# Reshaping a nanobody against a rhodanese-related sulfurtransferase

An aspartate on a helix of this rhodanese-related sulfurtransferase marks the binding site. It sits at the head of an acidic stretch, beside a patch of exposed aliphatic side chains. All structures here are models, and computation alone decides whether an edit strengthens, weakens or preserves binding.

Target sequence: MDGEIGHEELEAILENGTDARVVDIRSPGAYERGHIPGSENVPLQQLVDDIEQFAGAERVVTVCPHGKSSVQAARLIASYEEFSGRAESFGPGLSAWDGPIESGRGEAETAGEGAGAPADEGPDAPF

Starting nanobody: QVQLQESGGGLVQPGGSLRLSCAASGTISRNYPKGWYRQAPGKERELVASIARYDATLYAESVEGRFTISRDNVKNTLYLQMNSLKPEDTAMYYCRDNYEKSWGQGTQVTVSS

The predicted pose of the binder on its target:
Amino acid sequence: MDGEIGHEELEAILENGTDARVVDIRSPGAYERGHIPGSENVPLQQLVDDIEQFAGAERVVTVCPHGKSSVQAARLIASYEEFSGRAESFGPGLSAWDGPIESGRGEAETAGEGAGAPADEGPDAPF
Amino acid sequence: QVQLQESGGGLVQPGGSLRLSCAASGTISRNYPKGWYRQAPGKERELVASIARYDATLYAESVEGRFTISRDNVKNTLYLQMNSLKPEDTAMYYCRDNYEKSWGQGTQVTVSS
Repeated sequence: MDGEIGHEELEAILENGTDARVVDIRSPGAYERGHIPGSENVPLQQLVDDIEQFAGAERVVTVCPHGKSSVQAARLIASYEEFSGRAESFGPGLSAWDGPIESGRGEAETAGEGAGAPADEGPDAPF
Repeated sequence: QVQLQESGGGLVQPGGSLRLSCAASGTISRNYPKGWYRQAPGKERELVASIARYDATLYAESVEGRFTISRDNVKNTLYLQMNSLKPEDTAMYYCRDNYEKSWGQGTQVTVSS
């Protein structure tokens, strides 16, 4: 693991980091309810199961609610032999994130589709 | 291909301990995670603990501090030491090799007074 990063560095990555992946390790439901814009959802179990997805990645920043599980995830990514990039965790966690939040609702298969508006509940559950 | 065989499950009282073993036969890659998963009745299978290259370990929040994953590379065996067991730890426990994407048969752990 290449260390923890704070708010300022994560914001810079989100604005300018074309070679970085910001990986939210929470459940799909938690991600859909609210997440950092530009982050991708790789739930922890999937991350462990499909570690090879990180082969050749140049930089990965893991994110979780409190910055603890994301450290473990970053260490696991860094241990993967086909990964030679930087694996870092967002130390403050989503509970302390004061930047933008986006909702990404998975479509219900038929009912309620078309709106896609978030209901409520995410790390900063404004409802 | 790899064959995985779990053992060590059983009935135990709350607060007790069990040690699960997963014996592997065939080729195992040390570069990929290996781990323990569990499935309680009516729930989805969930990750409990994983160990990867350089002994990088990861634990589900619900078991951290109580469970310890380890391995013996000479015996090709993965272990889960479970301490301070609670009724909510009751589940079928499975071992998985993420290189071969293989599962074991499962071993039942029941925590009941």

Numbering is sequential along each chain and follows no antibody scheme. The aspartate is target D49, which initially pairs with binder R96. Each round edits the nanobody and is compared with the baseline, the best design so far.

## 1. S50R and A56S

Both CDR2 residues only graze the target: S50 at V48 and L76, A56 at R75, L76 and S79. The variant is predicted to bind much worse and is dropped. It has no reliable pose, so any explanation is tentative, but a long, charged arginine may fit poorly against the aliphatic patch.

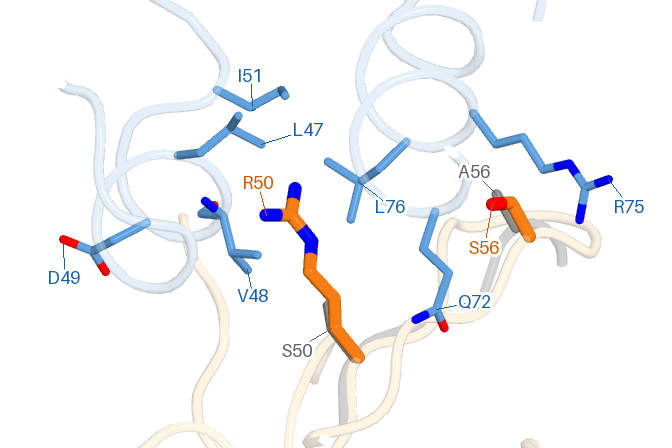
S50R and A56S are overlaid on the earlier pose near target V48, R75 and L76, with old side chains gray, new ones orange and target residues blue. Only one of the repeated predictions is pictured each time, with dashes for its possible hydrogen bonds; the text counts only contacts that most of the models share.

## 2. R30L and A56V

R30 in CDR1 has no stable partner, while A56 skims target R75, L76 and S79. These edits are expected to help, and both enter the baseline. V56 now rests against target R75 and S79, although binder P33 loses target L76. Since L30 makes no lasting contact, the valine's added bulk is the likelier cause, though it is not tested alone.

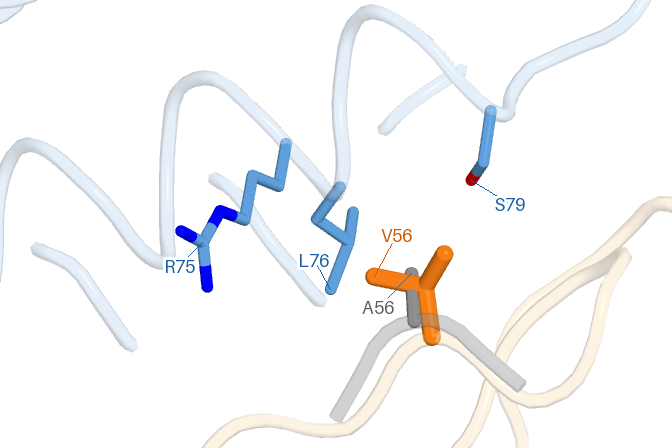
A56V is shown beside target R75, L76 and S79.

## 3. P33F, Y54W and K101L

P33 in CDR1 lies against target V48 and I51, and Y54 against S79. In CDR3, K101 forms salt bridges with target D50 and E52 and a hydrogen bond to the D49 backbone. Predicted binding is far worse, and the baseline stands. No dependable pose emerges. Leucine cannot replace lysine's charge, and the larger rings may add crowding.

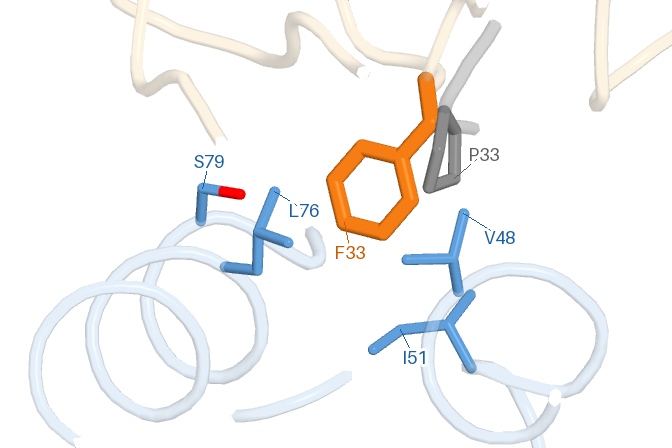
P33F is shown with target V48, I51, L76 and S79.

## 4. V56F, Y59M and R96K

V56 touches target R75 and S79, the backbone of binder Y59 hydrogen-bonds to target Q72, and R96 pairs with target D49. The set is expected to hurt and is not kept. All three interactions survive. Binder L58 loses target V48, but binder P33 and A52 gain L76 and binder Y37 bonds to D49, so the contacts offer no clear explanation.

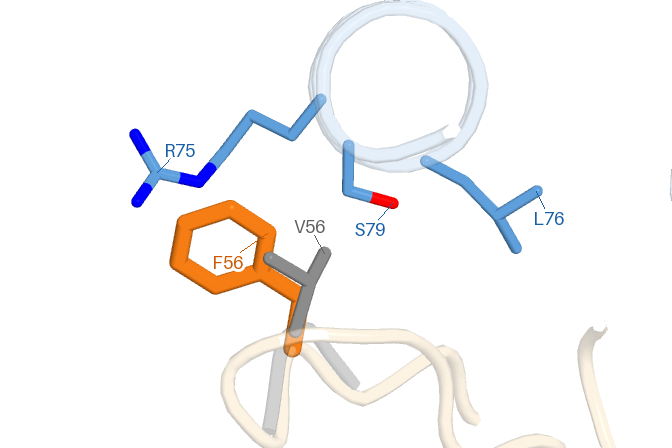
V56F is shown against target R75, L76 and S79.

## 5. N31S, L58W and R96K

N31 in CDR1 touches target Y80 and E81 and bonds to the E81 backbone. L58 in CDR2 spans target L44, V48, Q72 and L76, and R96 meets D49. This design is predicted to bind much worse and is discarded.

S31 bonds to target E81 but leaves Y80, and K96 keeps the salt bridge. W58 retains only target L44 and Q72, while binder Y59 loses its bond to Q72. Despite gains elsewhere, the bulky indole may sit less well on the patch than leucine.

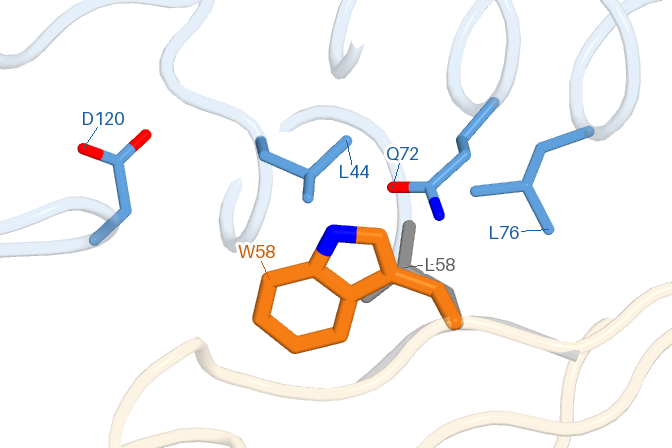
L58W is shown near target L44, Q72 and L76, with the old binder overlaid on the new pose.

## 6. N31R and R53H

N31 engages target Y80 and E81, and R53 in CDR2 lies along S79 and E81. The pair is expected to hurt, leaving the baseline unchanged. R31 gains a salt bridge with target E81 but gives up Y80 and the backbone bond. H53 reaches only target S79, which binder Y54 no longer touches. One new charge pair apparently cannot offset these losses.

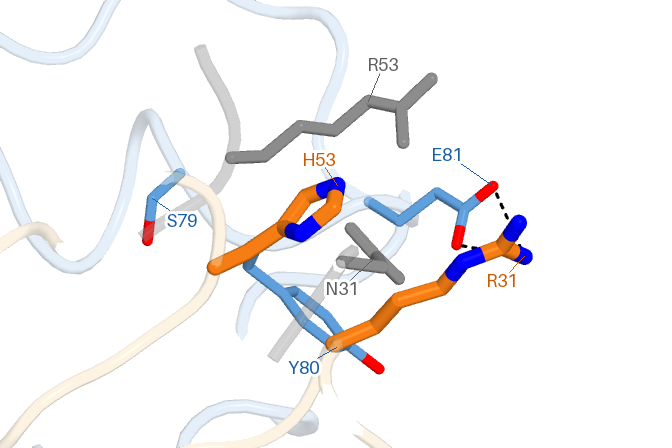
N31R and R53H are shown beside target S79, Y80 and E81.

## 7. S29N, A52G and Y54G

S29 in CDR1 makes no regular contact. In CDR2, A52 brushes target L76 and S79, and Y54 leans on S79. The variant is predicted to bind better and becomes the baseline, with all three edits.

N29 and G54 have no steady partners, and G52 remains marginal. However, binder R53 now bonds to the backbone of target S79, and target L76 trades binder L58 for P33. The glycines may let CDR2 settle more favorably, though no single edit can be credited.

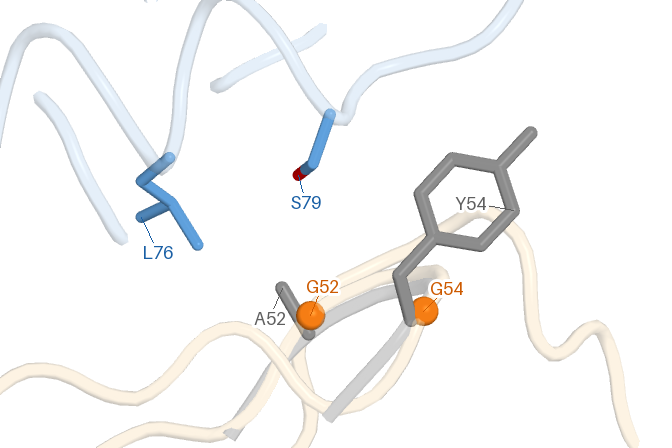
A52G and Y54G are shown near target L76 and S79.

## 8. L58N and Y59I

L58 covers target L44, V48 and Q72, and Y59 bonds to Q72 through its backbone. These edits are expected to hurt badly and are set aside. The model finds no convincing pose. Isoleucine could in principle make the same backbone bond, so suspicion falls on the polar asparagine facing aliphatic side chains.

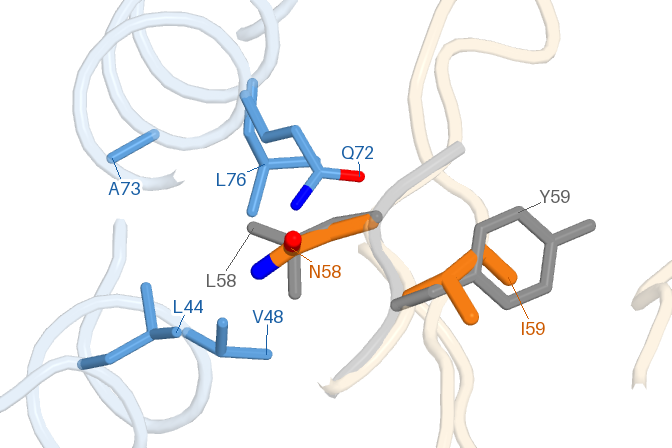
L58N and Y59I are overlaid on the earlier pose near target L44, V48, Q72 and L76.

## 9. Y59W and K101L

Y59 holds target Q72, while K101 engages D49, D50 and E52. The result is predicted to bind far worse, so neither edit stays. W59 keeps the backbone bond and adds packing on target Q72, but L101 merely grazes D49. The lost salt bridges probably outweigh the gains, which include a new one between binder E64 and target K68.

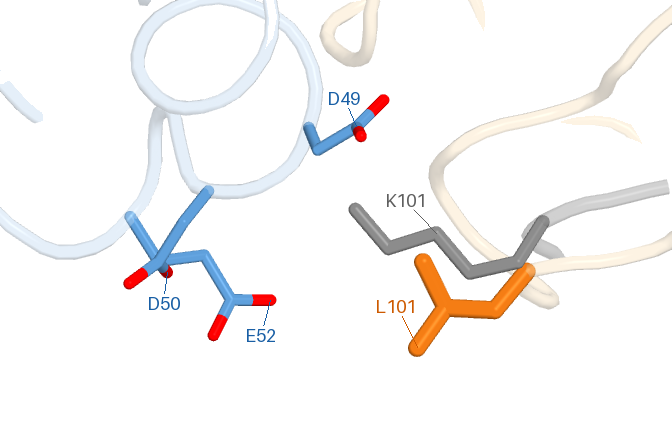
K101L is shown facing target D49, D50 and E52.

## 10. N31V, Y32H and K34R

Within CDR1, N31 contacts target Y80 and E81, Y32 spans I51, E52 and Y80, and K34 has no stable partner. Together the edits are expected to hurt considerably, and the baseline holds. V31 keeps only packing on target E81, H32 keeps only Y80, and R34 adds nothing. Removing a hydrogen-bonding amide and a broad ring probably loosens this loop's hold.

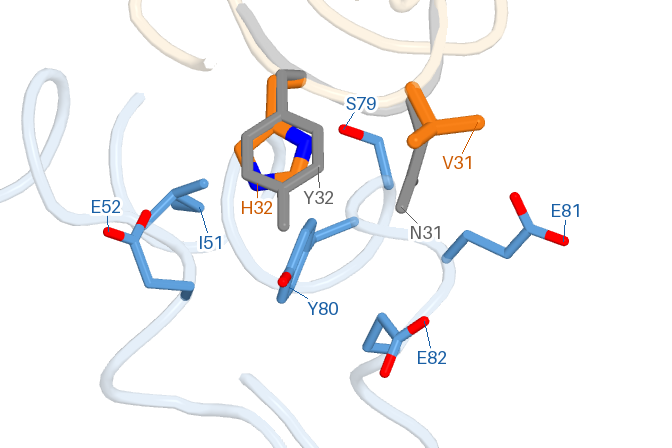
N31V and Y32H are shown with target I51, E52, Y80 and E81.

## 11. P33F, L58Y and N98K

P33 sits on target I51 and L76, and L58 on L44, V48 and Q72. N98 in CDR3 bonds to the backbone of target V48. The combination is predicted to bind much worse and is not adopted.

F33 adds target V48, Y58 touches L44 and L76, and K98 engages D49 and E52. Yet the pose shifts, and binder N31 loses both Y80 and E81 on the target. The larger side chains may make their contacts by displacing the nanobody.

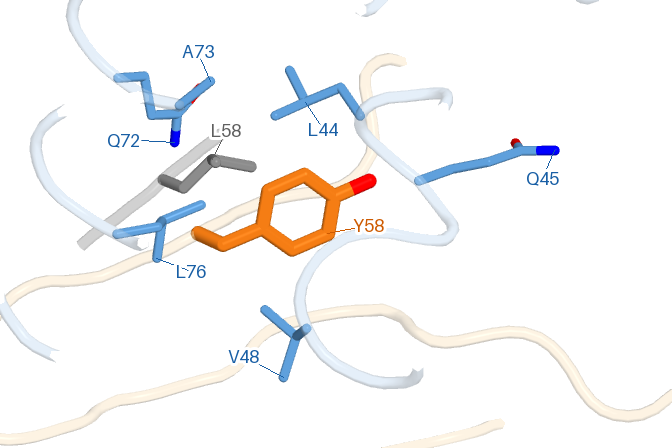
L58Y is shown among target L44, V48, Q72 and L76.

## 12. Y32H and Y59F

Y32 lies across target I51, E52 and Y80, and Y59 bonds to Q72. Binding is predicted to be worse, and both tyrosines stay. F59 preserves the backbone bond, whereas H32 keeps target I51 and Y80 but loses E52. As in round 10, histidine covers less surface, a plausible cause of the decline.

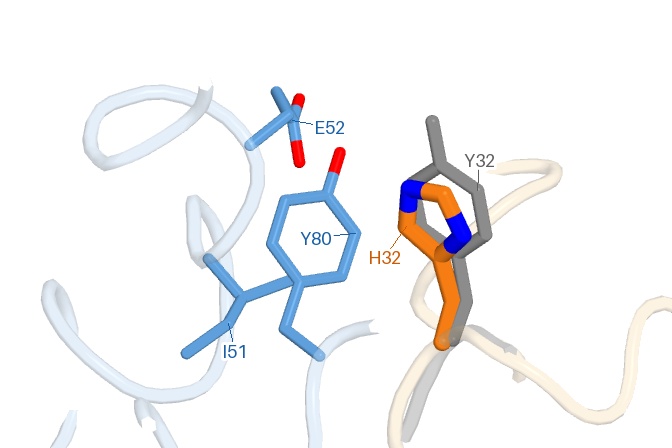
Y32H is shown against target I51, E52 and Y80.

## 13. R53L and Y59R

R53 touches target S79 and E81 and bonds to the S79 backbone, while Y59 holds Q72. The edits are expected to hurt and go no further. R59 maintains its backbone bond, but L53 retains only packing on target S79. Leucine lacks arginine's reach and hydrogen-bond donors, which may account for the loss.

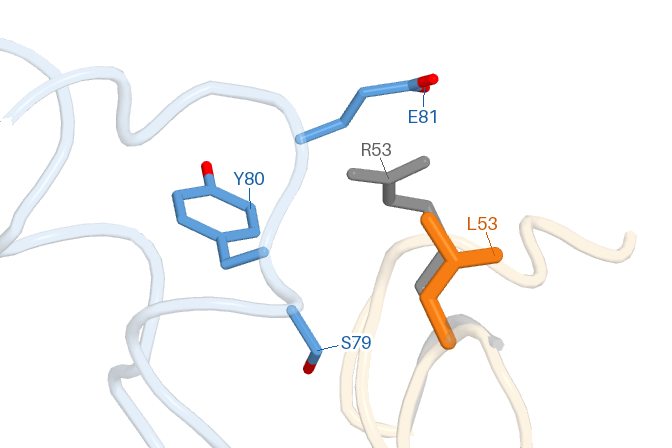
R53L is shown beside target S79, Y80 and E81.

## 14. N29D, G52A and N98F

N29 has no lasting contact, G52 skirts target L76 and S79, and N98 bonds to the V48 backbone. This variant is predicted to bind worse than the baseline, which is retained.

D29 stays unengaged and A52 meets target L76. F98 rests on target V48 and D49 without the hydrogen bond. Binder N31 still bonds to target E81 but loses its backbone and Y80, and binder P33 leaves target I51. The added packing seems a poor exchange.

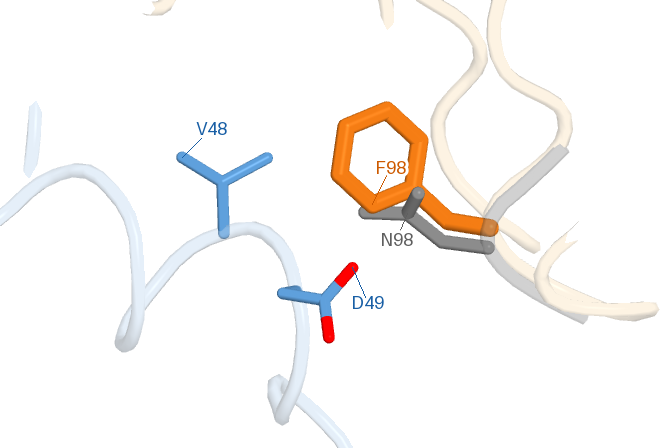
N98F is shown with target V48 and D49.

## 15. P33M, Y59K and N98S

P33 contacts target I51 and L76, Y59 bonds to Q72, and N98 to the V48 backbone. The three are expected to hurt greatly and are dropped. M33 swaps target I51 for V48, S98 bonds to D49 instead of V48, and K59 keeps Q72. Binder Y32 loses target Y80 and binder L58 loses V48, although CDR2 gains other contacts. Removing the rigid proline may unsettle CDR1.

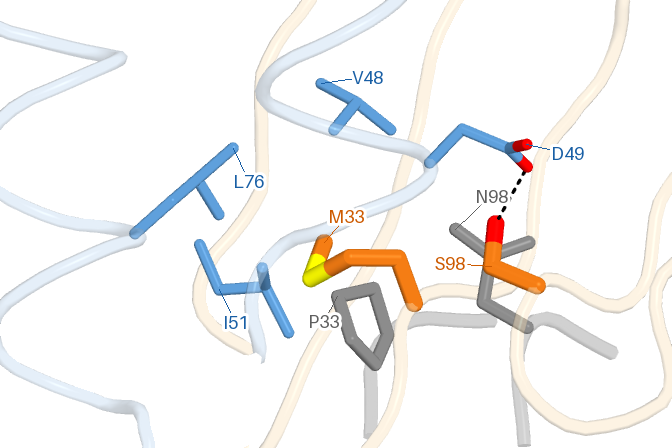
P33M and N98S are shown near target V48, D49, I51 and L76.

## 16. N31M, P33F and R96K

N31 holds target Y80 and E81, P33 touches I51 and L76, and R96 pairs with D49. Far worse binding is predicted, so the baseline remains. F33 adds target Y80 and K96 keeps its salt bridge, but M31 disengages. Binder Y32 loses target I51 and E52, and binder K101 loses D50. The phenyl ring may gain ground at its neighbors' expense.

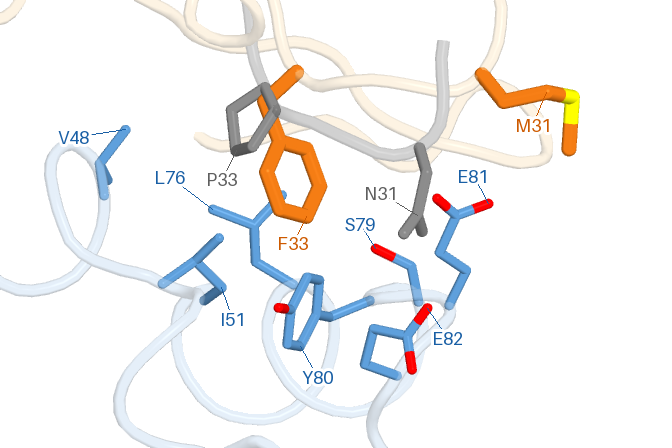
P33F and N31M are shown with target I51, L76, Y80 and E81.

## 17. N31Y, R53K and Y59S

N31 and R53 bond to the backbones of target E81 and S79, respectively, and Y59 holds Q72. This set is expected to hurt substantially and is not carried forward. S59 keeps its bond, but Y31 only rests on target E81 and K53 on S79. Losing both hydrogen bonds to the target backbone probably contributes, as may the lost contacts of binder Y32 with target E52 and binder K101 with target D50.

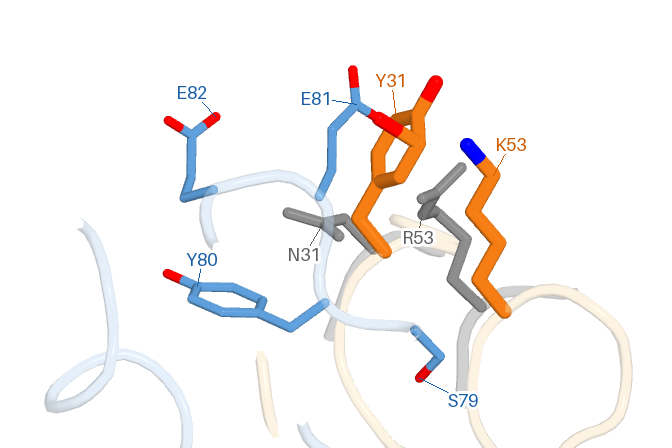
N31Y and R53K are shown beside target S79, Y80 and E81.

## 18. Y32W and L58H

Y32 covers target I51, E52 and Y80, and L58 covers L44, V48 and Q72. The variant is predicted to bind much worse and is discarded. Without a trustworthy pose, the cause is uncertain. Tryptophan may be too large at 32, and histidine too polar or the wrong shape at 58.

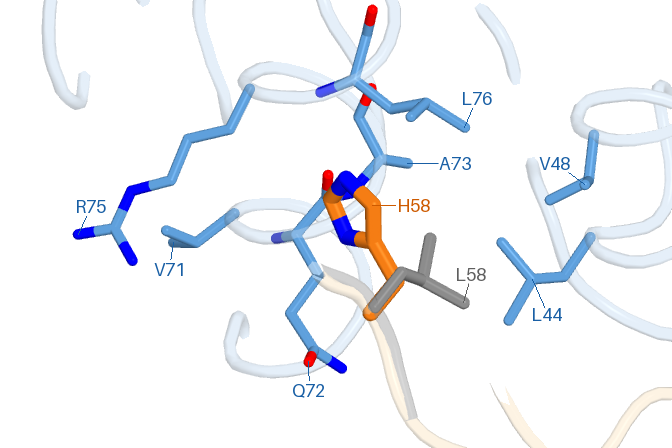
L58H is overlaid on the earlier pose near target L44, V48, Q72 and L76.

## 19. P33R, L58Y and K101I

P33 meets target I51 and L76, L58 meets L44, V48 and Q72, and K101 pairs with D50 and E52. These edits are expected to hurt severely, and none is kept. No credible pose results. The design puts a charge by the aliphatic patch and removes one from the acidic stretch, a plausible double mismatch.

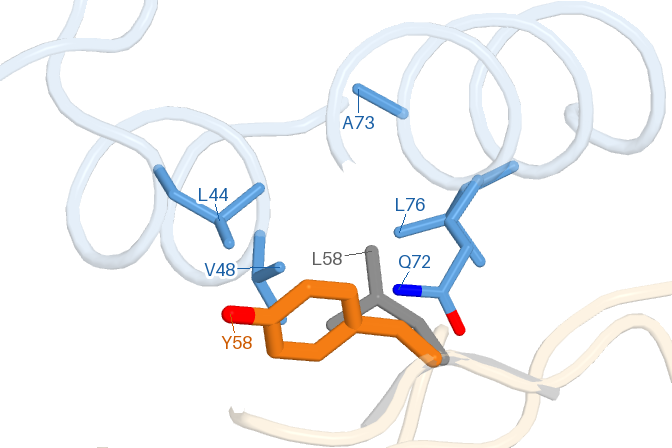
L58Y is overlaid on the earlier pose near target L44, V48, Q72 and L76.

## What the target asks of a binder

The best design comes from round 7 and carries S29N, R30L, A52G, Y54G and A56V. It is predicted to bind far better than the starting nanobody, with a confidently modelled interface.

Final nanobody: QVQLQESGGGLVQPGGSLRLSCAASGTINLNYPKGWYRQAPGKERELVASIGRGDVTLYAESVEGRFTISRDNVKNTLYLQMNSLKPEDTAMYYCRDNYEKSWGQGTQVTVSS

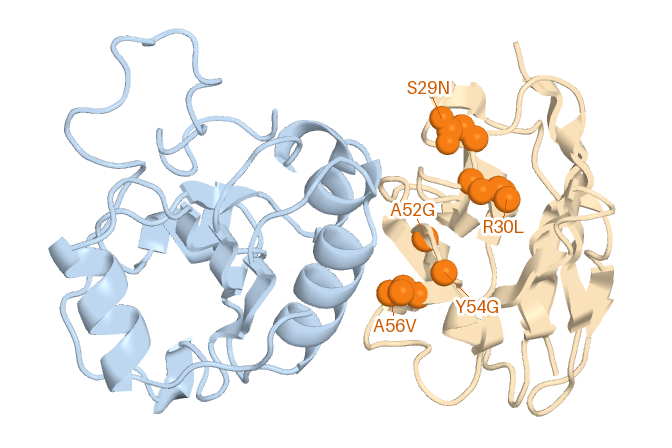
The whole final complex shows the target in pale blue and the binder in pale orange, with side chains that differ from the start as orange spheres.

Because edits always come in groups, preferences at individual positions are inferences. At the acidic stretch, the predictions favor positive charge in CDR3: R96 against target D49, and K101 against D50 and E52. The amide of binder N98 bonds to the neighboring V48 backbone.

On the hydrophobic surface, they favor compact nonpolar side chains: binder P33 on target I51 and L76, and binder L58 on L44 and V48. Framework L47 also covers target V48 and bonds to Q45, though it is never varied. The broader ring of binder Y32 spans target I51, E52 and Y80.

Around target S79 to E81, the models prefer binder N31 and R53, which bond to the target backbone, along with valine at 56 and glycines at 52 and 54. Binder position 59 holds target Q72 through its backbone with many different side chains, but no design replacing its tyrosine is predicted to bind better.

The predictions argue against bulky residues at binder positions 33 and 58, polar ones at 58, hydrophobic ones at 101, and new contacts gained at the cost of existing hydrogen bonds to the target backbone.